Fitting a nanobody to a dinitrogenase cofactor biosynthesis protein

A lysine on one of the target's strands offers a binder two kinds of chemistry at once: a long hydrocarbon stem to pack against and a charged tip to bond with. It belongs to a bacterial dinitrogenase iron-molybdenum cofactor biosynthesis protein, and the binder here is a 120-residue nanobody. Every structure and every verdict on binding below comes from computation, with no experiment behind it.

Target sequence: MQKLKVAFATDNGKTFMGRHFGDADYYHIYEIDENNSELINIIKNTTEEEDIHADPKKAGSIAKLLKQENVQIVVSKIFGPNIKRIKKKFVCILMKQNSIENGIDVIKTNFLTIAEEWEIGENRKHLSL

Starting nanobody: QVQLQESGGGLVQAGGSLRLSCAASGSVSRIYLMGWYRQAPGKQRELVAHSNYGGTTQYADSVKGRFTISRDNAKNTVYLQMNSLKPEDTAVYYCNAVGADSGGEIQEYWGQGTQVTVSS

This is the structural model for those sequences.
Amino acid sequence: MQKLKVAFATDNGKTFMGRHFGDADYYHIYEIDENNSELINIIKNTTEEEDIHADPKKAGSIAKLLKQENVQIVVSKIFGPNIKRIKKKFVCILMKQNSIENGIDVIKTNFLTIAEEWEIGENRKHLSL
Amino acid sequence: QVQLQESGGGLVQAGGSLRLSCAASGSVSRIYLMGWYRQAPGKQRELVAHSNYGGTTQYADSVKGRFTISRDNAKNTVYLQMNSLKPEDTAVYYCNAVGADSGGEIQEYWGQGTQVTVSS
């Protein structure tokens, strides 16, 4: 049975926020299959507090941290212009749902479609759900 | 209810080392982030280091190479090894932990702090 690692951009763990994917306070990482979901990890976004100095050691790049966590799927209401780069590394889901709980349900329902998009690799498109 | 208990602070000469530890107790679901912040008199509290459940770490630039964070998920305990200490590291060090309830809502916890004083 295959599971997907999905990161949700959120400020509170309950709802999506109205800012770009990279601006969320937290990224909640779930393992999801057609029937189950489990919150397995959290990443806190610290780049906003330290980006003023343009630090070249920004190992805190969100995309890099999510790759280190083996995230495959990233979910936000808004991605901004960076989606063109982000979709090469992840399946990007533009989420129409307001709550993380409803977002998880929609991902379960569309599980096979999302898994197929992941397998495409760098030529993948984003999804809107 | 989660309580965080720090230990290991104290007075040390510049160039010395200290090891802080912080144990979480109480009614605890999984603690997803554990780490350390510090606050010197008259300054804002700042991140020192944190580690998530999977072992991903982040450090403030001012401590990279000198401080090492580690955690023991089975004991809900986080450690901070502080080497090559400088007078500017003098601060109250606070343990911080982030969990989530069954609905995914963020739950954040703070310790009471432990004093670290580095003399020249």

Numbering runs sequentially along each chain, not by an antibody scheme. The lysine is the target's Lys44, met at the start by the nanobody's Leu33, Tyr37 and His50. The nanobody's CDR1 loop lies along the target's strand from Leu39 onward, CDR2 reaches from Asn41 to the helical residues Leu65 and Glu69, and CDR3 touches Asn12, Lys14, Tyr26 and His28. Each mutant is made from the current lead and compared with it.

1. Tyr53Ile and Gly55Leu, both in CDR2, together are predicted to bind better. Tyr53 hydrogen-bonds through its backbone to the target's Asn41, whereas Ile53 packs against that residue. Gly55 has no steady contact, but Leu55 bonds through its backbone to the target's Glu69, as does the neighboring Thr56. A firmer hold on the helix plausibly outweighs losses elsewhere, including the backbone bond from the binder's Ile106 to Asn12. Neither edit can take sole credit, and both pass into the current lead.

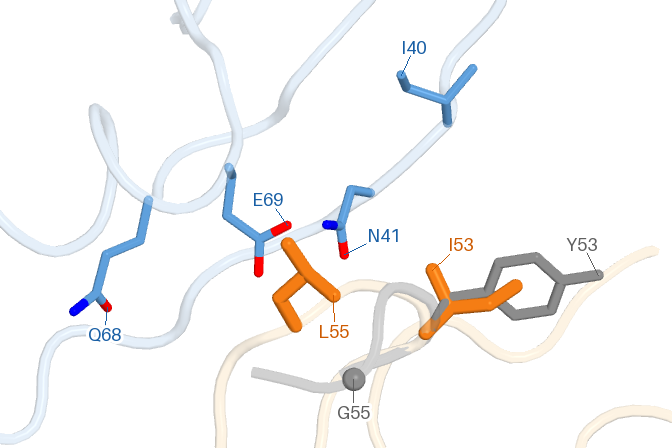
Tyr53Ile and Gly55Leu beside the target's Ile40, Asn41, Gln68 and Glu69, with old side chains in gray, new ones in orange and target residues in blue. Here and below, any dashes link polar atoms that lie close in one sampled model; the text counts only contacts that most of the models share.

2. Gln58Arg, in CDR2, comes out far behind in the prediction. Gln58 hydrogen-bonds to the target's Thr46 and packs against it, while the arginine mutant yields no reliable model of the complex. A longer, positive side chain may sit badly so near the target's Lys44, though there are no new contacts to check that against. Gln58 stays.

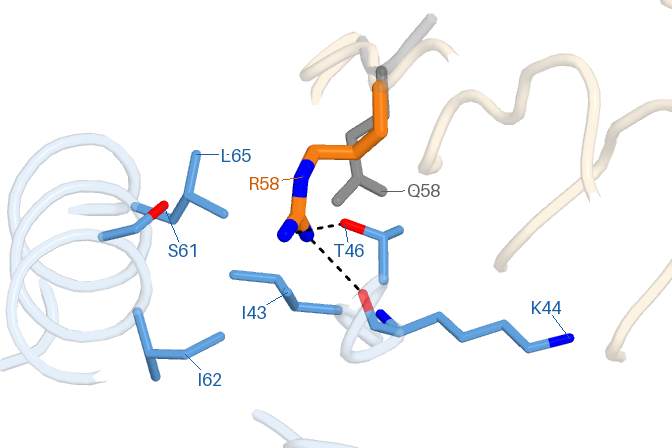
Gln58Arg with the target's Ile43, Lys44, Thr46, Ser61, Ile62 and Leu65.

3. With Leu55Arg, the nanobody is predicted to bind much worse. One might expect arginine to pair with the target's Glu69, yet it finds no lasting partner, and the backbone bond that Leu55 makes to that glutamate disappears. The binder's Ile53 also trades packing on Asn41 for a backbone bond. The loop seems to shift, and the current lead keeps its leucine.

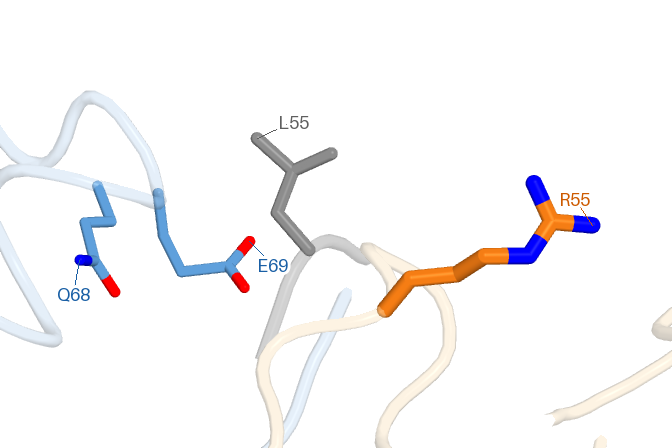
Leu55Arg near the target's Gln68 and Glu69.

4. Tyr32Ser in CDR1, paired with Thr56Val in CDR2, falls far behind in the prediction. Tyr32 lies across the target's Leu39, Ile40, Asn41 and Ile42 and bonds to the backbone of Leu39. Thr56 packs on Leu65 and holds Glu69 with both backbone and side chain. Serine lacks the ring and valine the hydroxyl, so either edit could explain why the mutant has no dependable placement on the target. Both are dropped.

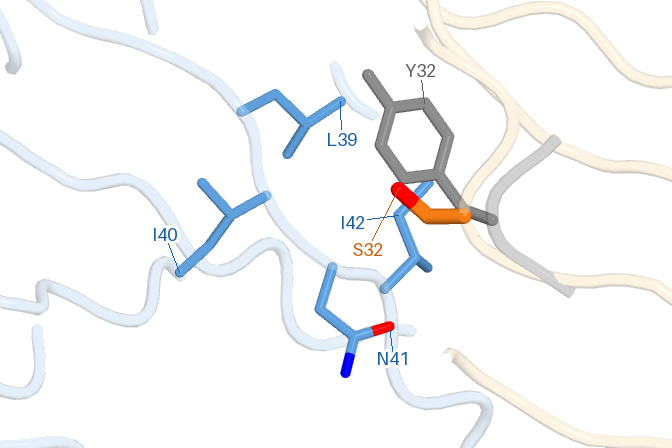
Tyr32Ser against the target's Leu39, Ile40, Asn41 and Ile42.

5. Ile53Phe is predicted to bind worse. Packing on the target's Asn41 gives way to a backbone bond, as with the original tyrosine, and the binder's Arg30 regains a bond to the backbone of Ile40. Meanwhile, Leu55 and Thr56 lose their backbone bonds to Glu69. An aromatic ring here appears to seat CDR2 in a way that loosens its hold on the helix, so Ile53 remains.

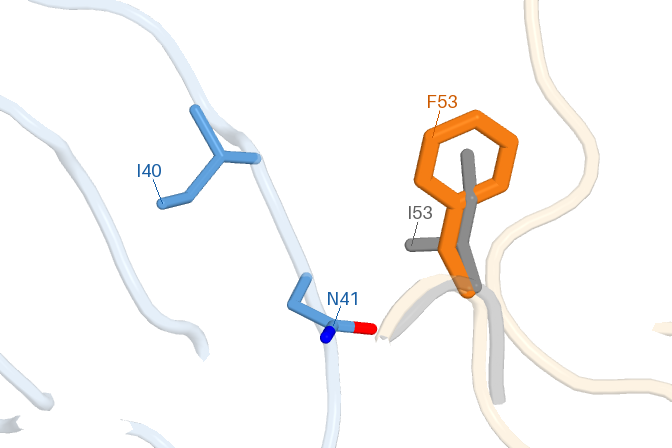
Ile53Phe next to the target's Ile40 and Asn41.

6. The CDR1 pair Arg30Lys and Leu33Ile comes out ahead in the prediction. In the current lead, Arg30 forms a salt bridge with the target's Glu38 and bonds to the backbone of Leu39, both of which Lys30 only grazes. Leu33 packs on Tyr26 and Ile42, while Ile33 follows the strand along Ile42, Ile43 and Lys44. In CDR3, Val98 now packs on Tyr26, and Ile106 recovers its packing and backbone bond with Asn12. The closer fit may more than repay the lost salt bridge, though the edits cannot be judged separately. Both carry forward.

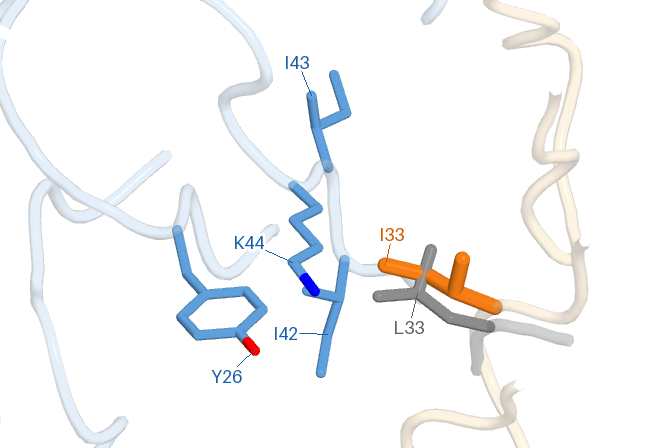
Leu33Ile among the target's Tyr26, Ile42, Ile43 and Lys44.

7. Val98Tyr and Ile106Val, both in CDR3, give a mutant predicted to bind far worse. Tyr98 adds the target's Ile42 to the Tyr26 contact that valine makes. Val106, however, gives up isoleucine's packing on Asn12, Tyr26 and His28 and its backbone bond to Asn12, merely brushing Leu39 and Ile42. The backbone bonds from CDR2 to Glu69 also go. The larger ring could displace the loop, or the shorter side chain could fail to anchor it. Neither edit is kept.

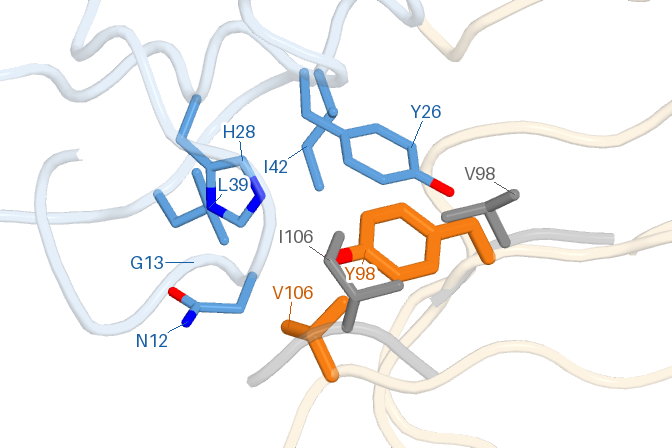
Ile106Val and Val98Tyr with the target's Asn12, Gly13, Tyr26, His28, Leu39 and Ile42.

8. Combining Ile33Leu with Ile106Phe leaves the mutant behind in the prediction. Leu33 keeps the target's Ile42 and Lys44 and exchanges Ile43 for Tyr26. Phe106 retains only His28 from isoleucine's partners, while the binder's Val98 loses Tyr26 and Glu105 loses Lys14. The ring probably fits this patch poorly, although the return to leucine may contribute. Both isoleucines stay.

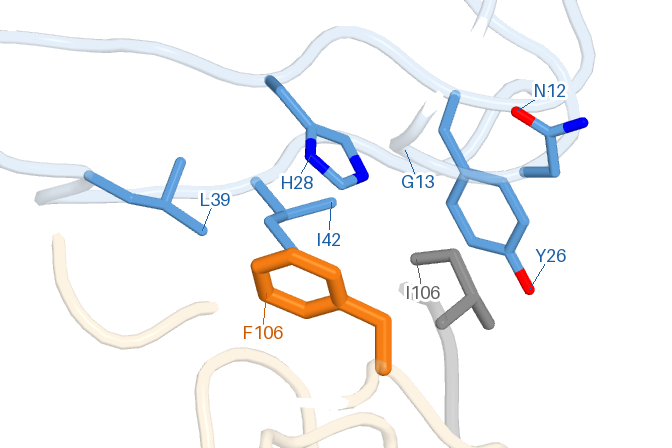
Ile106Phe beside the target's Asn12, Gly13, Tyr26, His28, Leu39 and Ile42.

9. Ile53Thr is predicted to bind about as well as the current lead. Where isoleucine packs on the target's Asn41, threonine hydrogen-bonds to it and to the backbone of Ile40, and the binder's Asn52 takes up the packing. Both side chains branch close to the backbone, which suggests that compact shape matters more here than polarity. The current lead is unchanged.

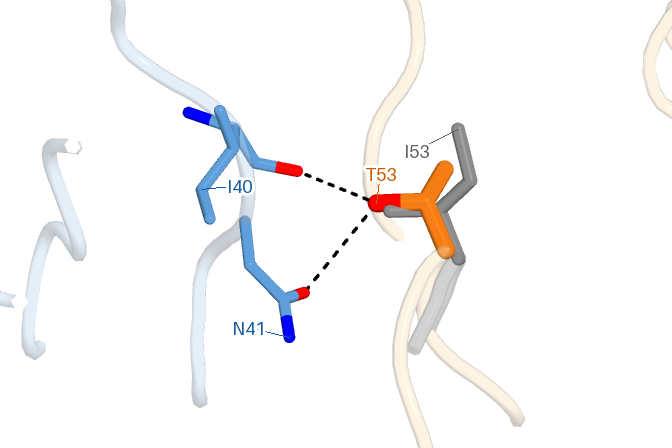
Ile53Thr alongside the target's Ile40 and Asn41.

10. For Lys30Gly in CDR1 with Gly54Trp in CDR2, predicted binding is much worse. Lys30 only skims the target's Glu38 and Leu39, and Gly54 only skims Asn41 and Glu69, yet the mutant cannot be placed with confidence. Tryptophan may crowd a turn that needs glycine's small size, or a new glycine may loosen CDR1. Both edits are discarded.

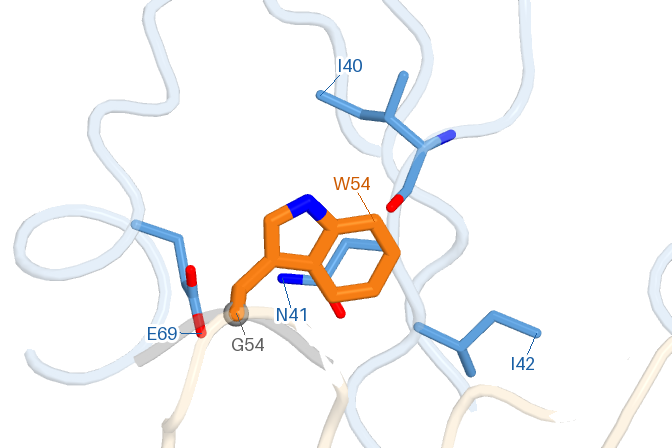
Gly54Trp, laid onto the earlier design's pose, with the target's Ile40, Asn41, Ile42 and Glu69.

11. Ile33Val, together with Ala100Asp in CDR3, lands far behind in the prediction. Val33 still packs on the target's Ile42 and Lys44 but misses Ile43. Ala100 lightly touches Leu39 and Ile42, and Asp100 has no stable contact, perhaps because a charge is unwelcome beside those hydrophobic residues. The binder's Gln58 gains a bond to the backbone of Lys44, but Leu55 and Thr56 lose their backbone bonds to Glu69. The blame cannot be divided, and neither edit survives.

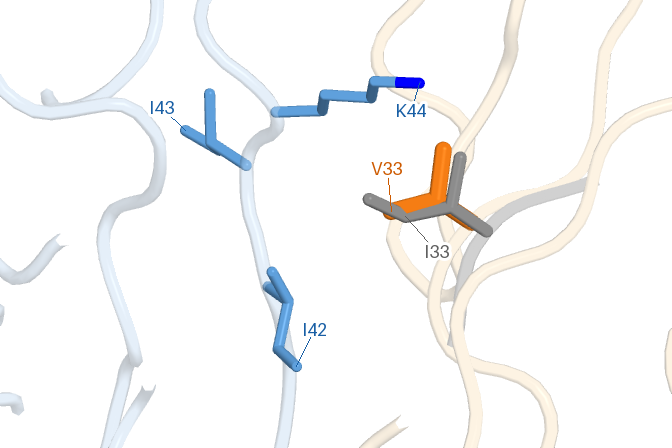
Ile33Val over the target's Ile42, Ile43 and Lys44.

12. The mutant carrying Thr56Ser is predicted to bind far worse. Serine keeps the side-chain bond to the target's Glu69 but loses the backbone bond and the packing on Leu65. The binder's Asn52 also slips from bonding with Asn41 to packing against it. Only a methyl group has been removed, so that group probably helps seat the loop against the helix. Thr56 is retained.

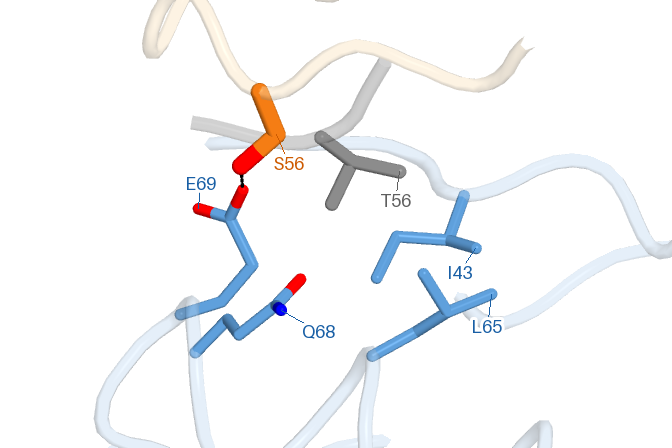
Thr56Ser near the target's Ile43, Leu65, Gln68 and Glu69.

13. Leu55Ile comes out roughly level in the prediction. Isoleucine preserves the backbone bond to the target's Glu69 and adds packing on Gln68, with no clear benefit. Either branched hydrophobic residue seems able to support the loop, unlike arginine. Leu55 stays in the current lead.

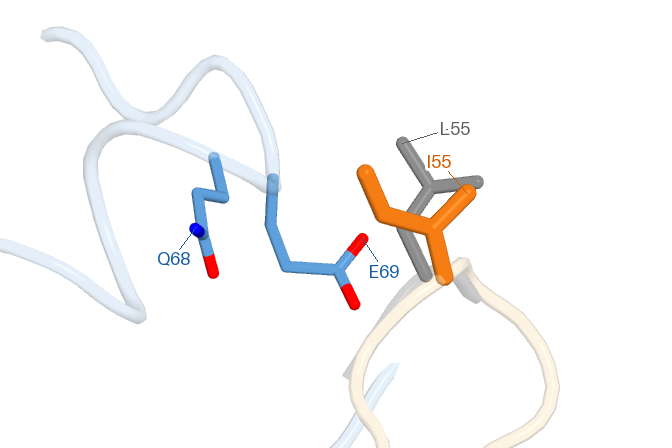
Leu55Ile facing the target's Gln68 and Glu69.

14. Glu108Asp, in CDR3, leaves predicted binding essentially unchanged. Glu108 forms a salt bridge with the target's Lys44, whereas the shorter aspartate loses it and only brushes Tyr26. The binder's Val98 also stops packing on Tyr26. The bridge may be worth little because water competes for both charges. The current lead keeps Glu108.

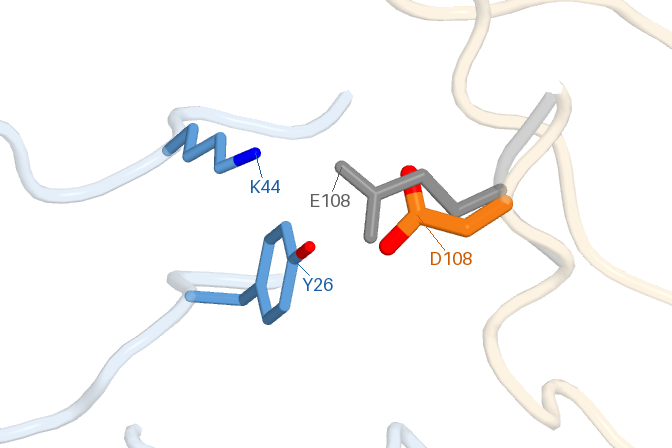
Glu108Asp with the target's Tyr26 and Lys44.

15. Gly99Arg, also in CDR3, is predicted to bind better. Neither glycine nor arginine holds a steady contact with the target, so direct contacts do not explain the gain. Elsewhere, the binder's Gly104 gains a backbone bond to His28, and Ile53 stops packing on Asn41. Replacing a flexible glycine may favor a useful loop shape. The edit joins the current lead.

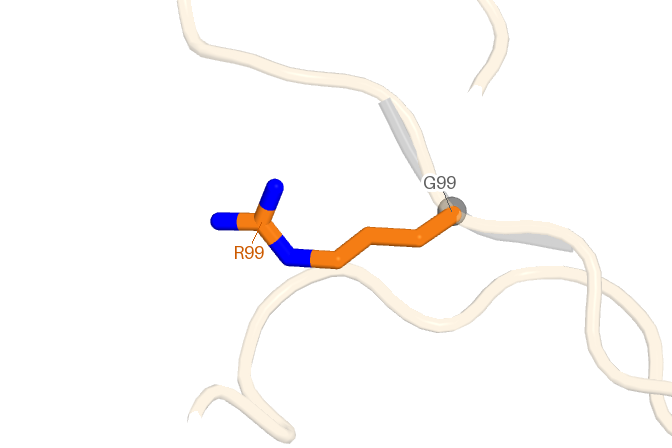
Gly99Arg, with no target residue close enough to be drawn.

That last mutant is the best design overall. It carries Arg30Lys, Leu33Ile, Tyr53Ile, Gly55Leu and Gly99Arg, has a confidently modelled interface, and is predicted to bind far better than the starting nanobody.

Final nanobody: QVQLQESGGGLVQAGGSLRLSCAASGSVSKIYIMGWYRQAPGKQRELVAHSNIGLTTQYADSVKGRFTISRDNAKNTVYLQMNSLKPEDTAVYYCNAVRADSGGEIQEYWGQGTQVTVSS

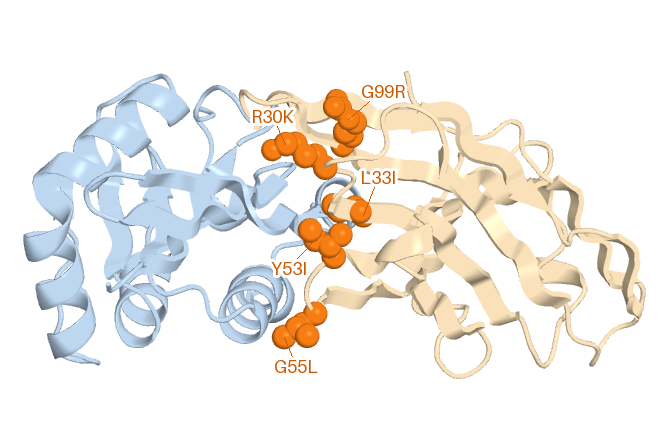
The whole final complex, with the target in pale blue, the binder in pale orange and side chains that differ from the start as orange spheres.

The predictions favor a binder that covers the target's strand from Leu39 to Lys44 while holding the regions on either side. Along the strand, that means the broad ring of Tyr32, a branched hydrophobic residue such as Ile33, and Asn52 bonding to Asn41 and the backbone of Ile42. Tyr37 and His50 meet Lys44, although neither was varied, and the neutral Gln58 bonds to Thr46.

At the helix, the models favor backbone bonds from CDR2 to Glu69, with threonine at binder position 56, leucine or isoleucine at 55, and compact isoleucine or threonine at 53. On the other side, they favor Ile106 against the target's Asn12, Tyr26 and His28, and Arg99, which seems to help indirectly.

The edits to avoid, by these predictions, are arginine at binder position 55 or 58, phenylalanine at 53 and serine at 56. Shrinking Tyr32, enlarging Gly54, charging Ala100 and resizing Ile106 also look risky, though each was tried only alongside another edit. Close packing and well-seated loops appear to count for more on this surface than salt bridges do.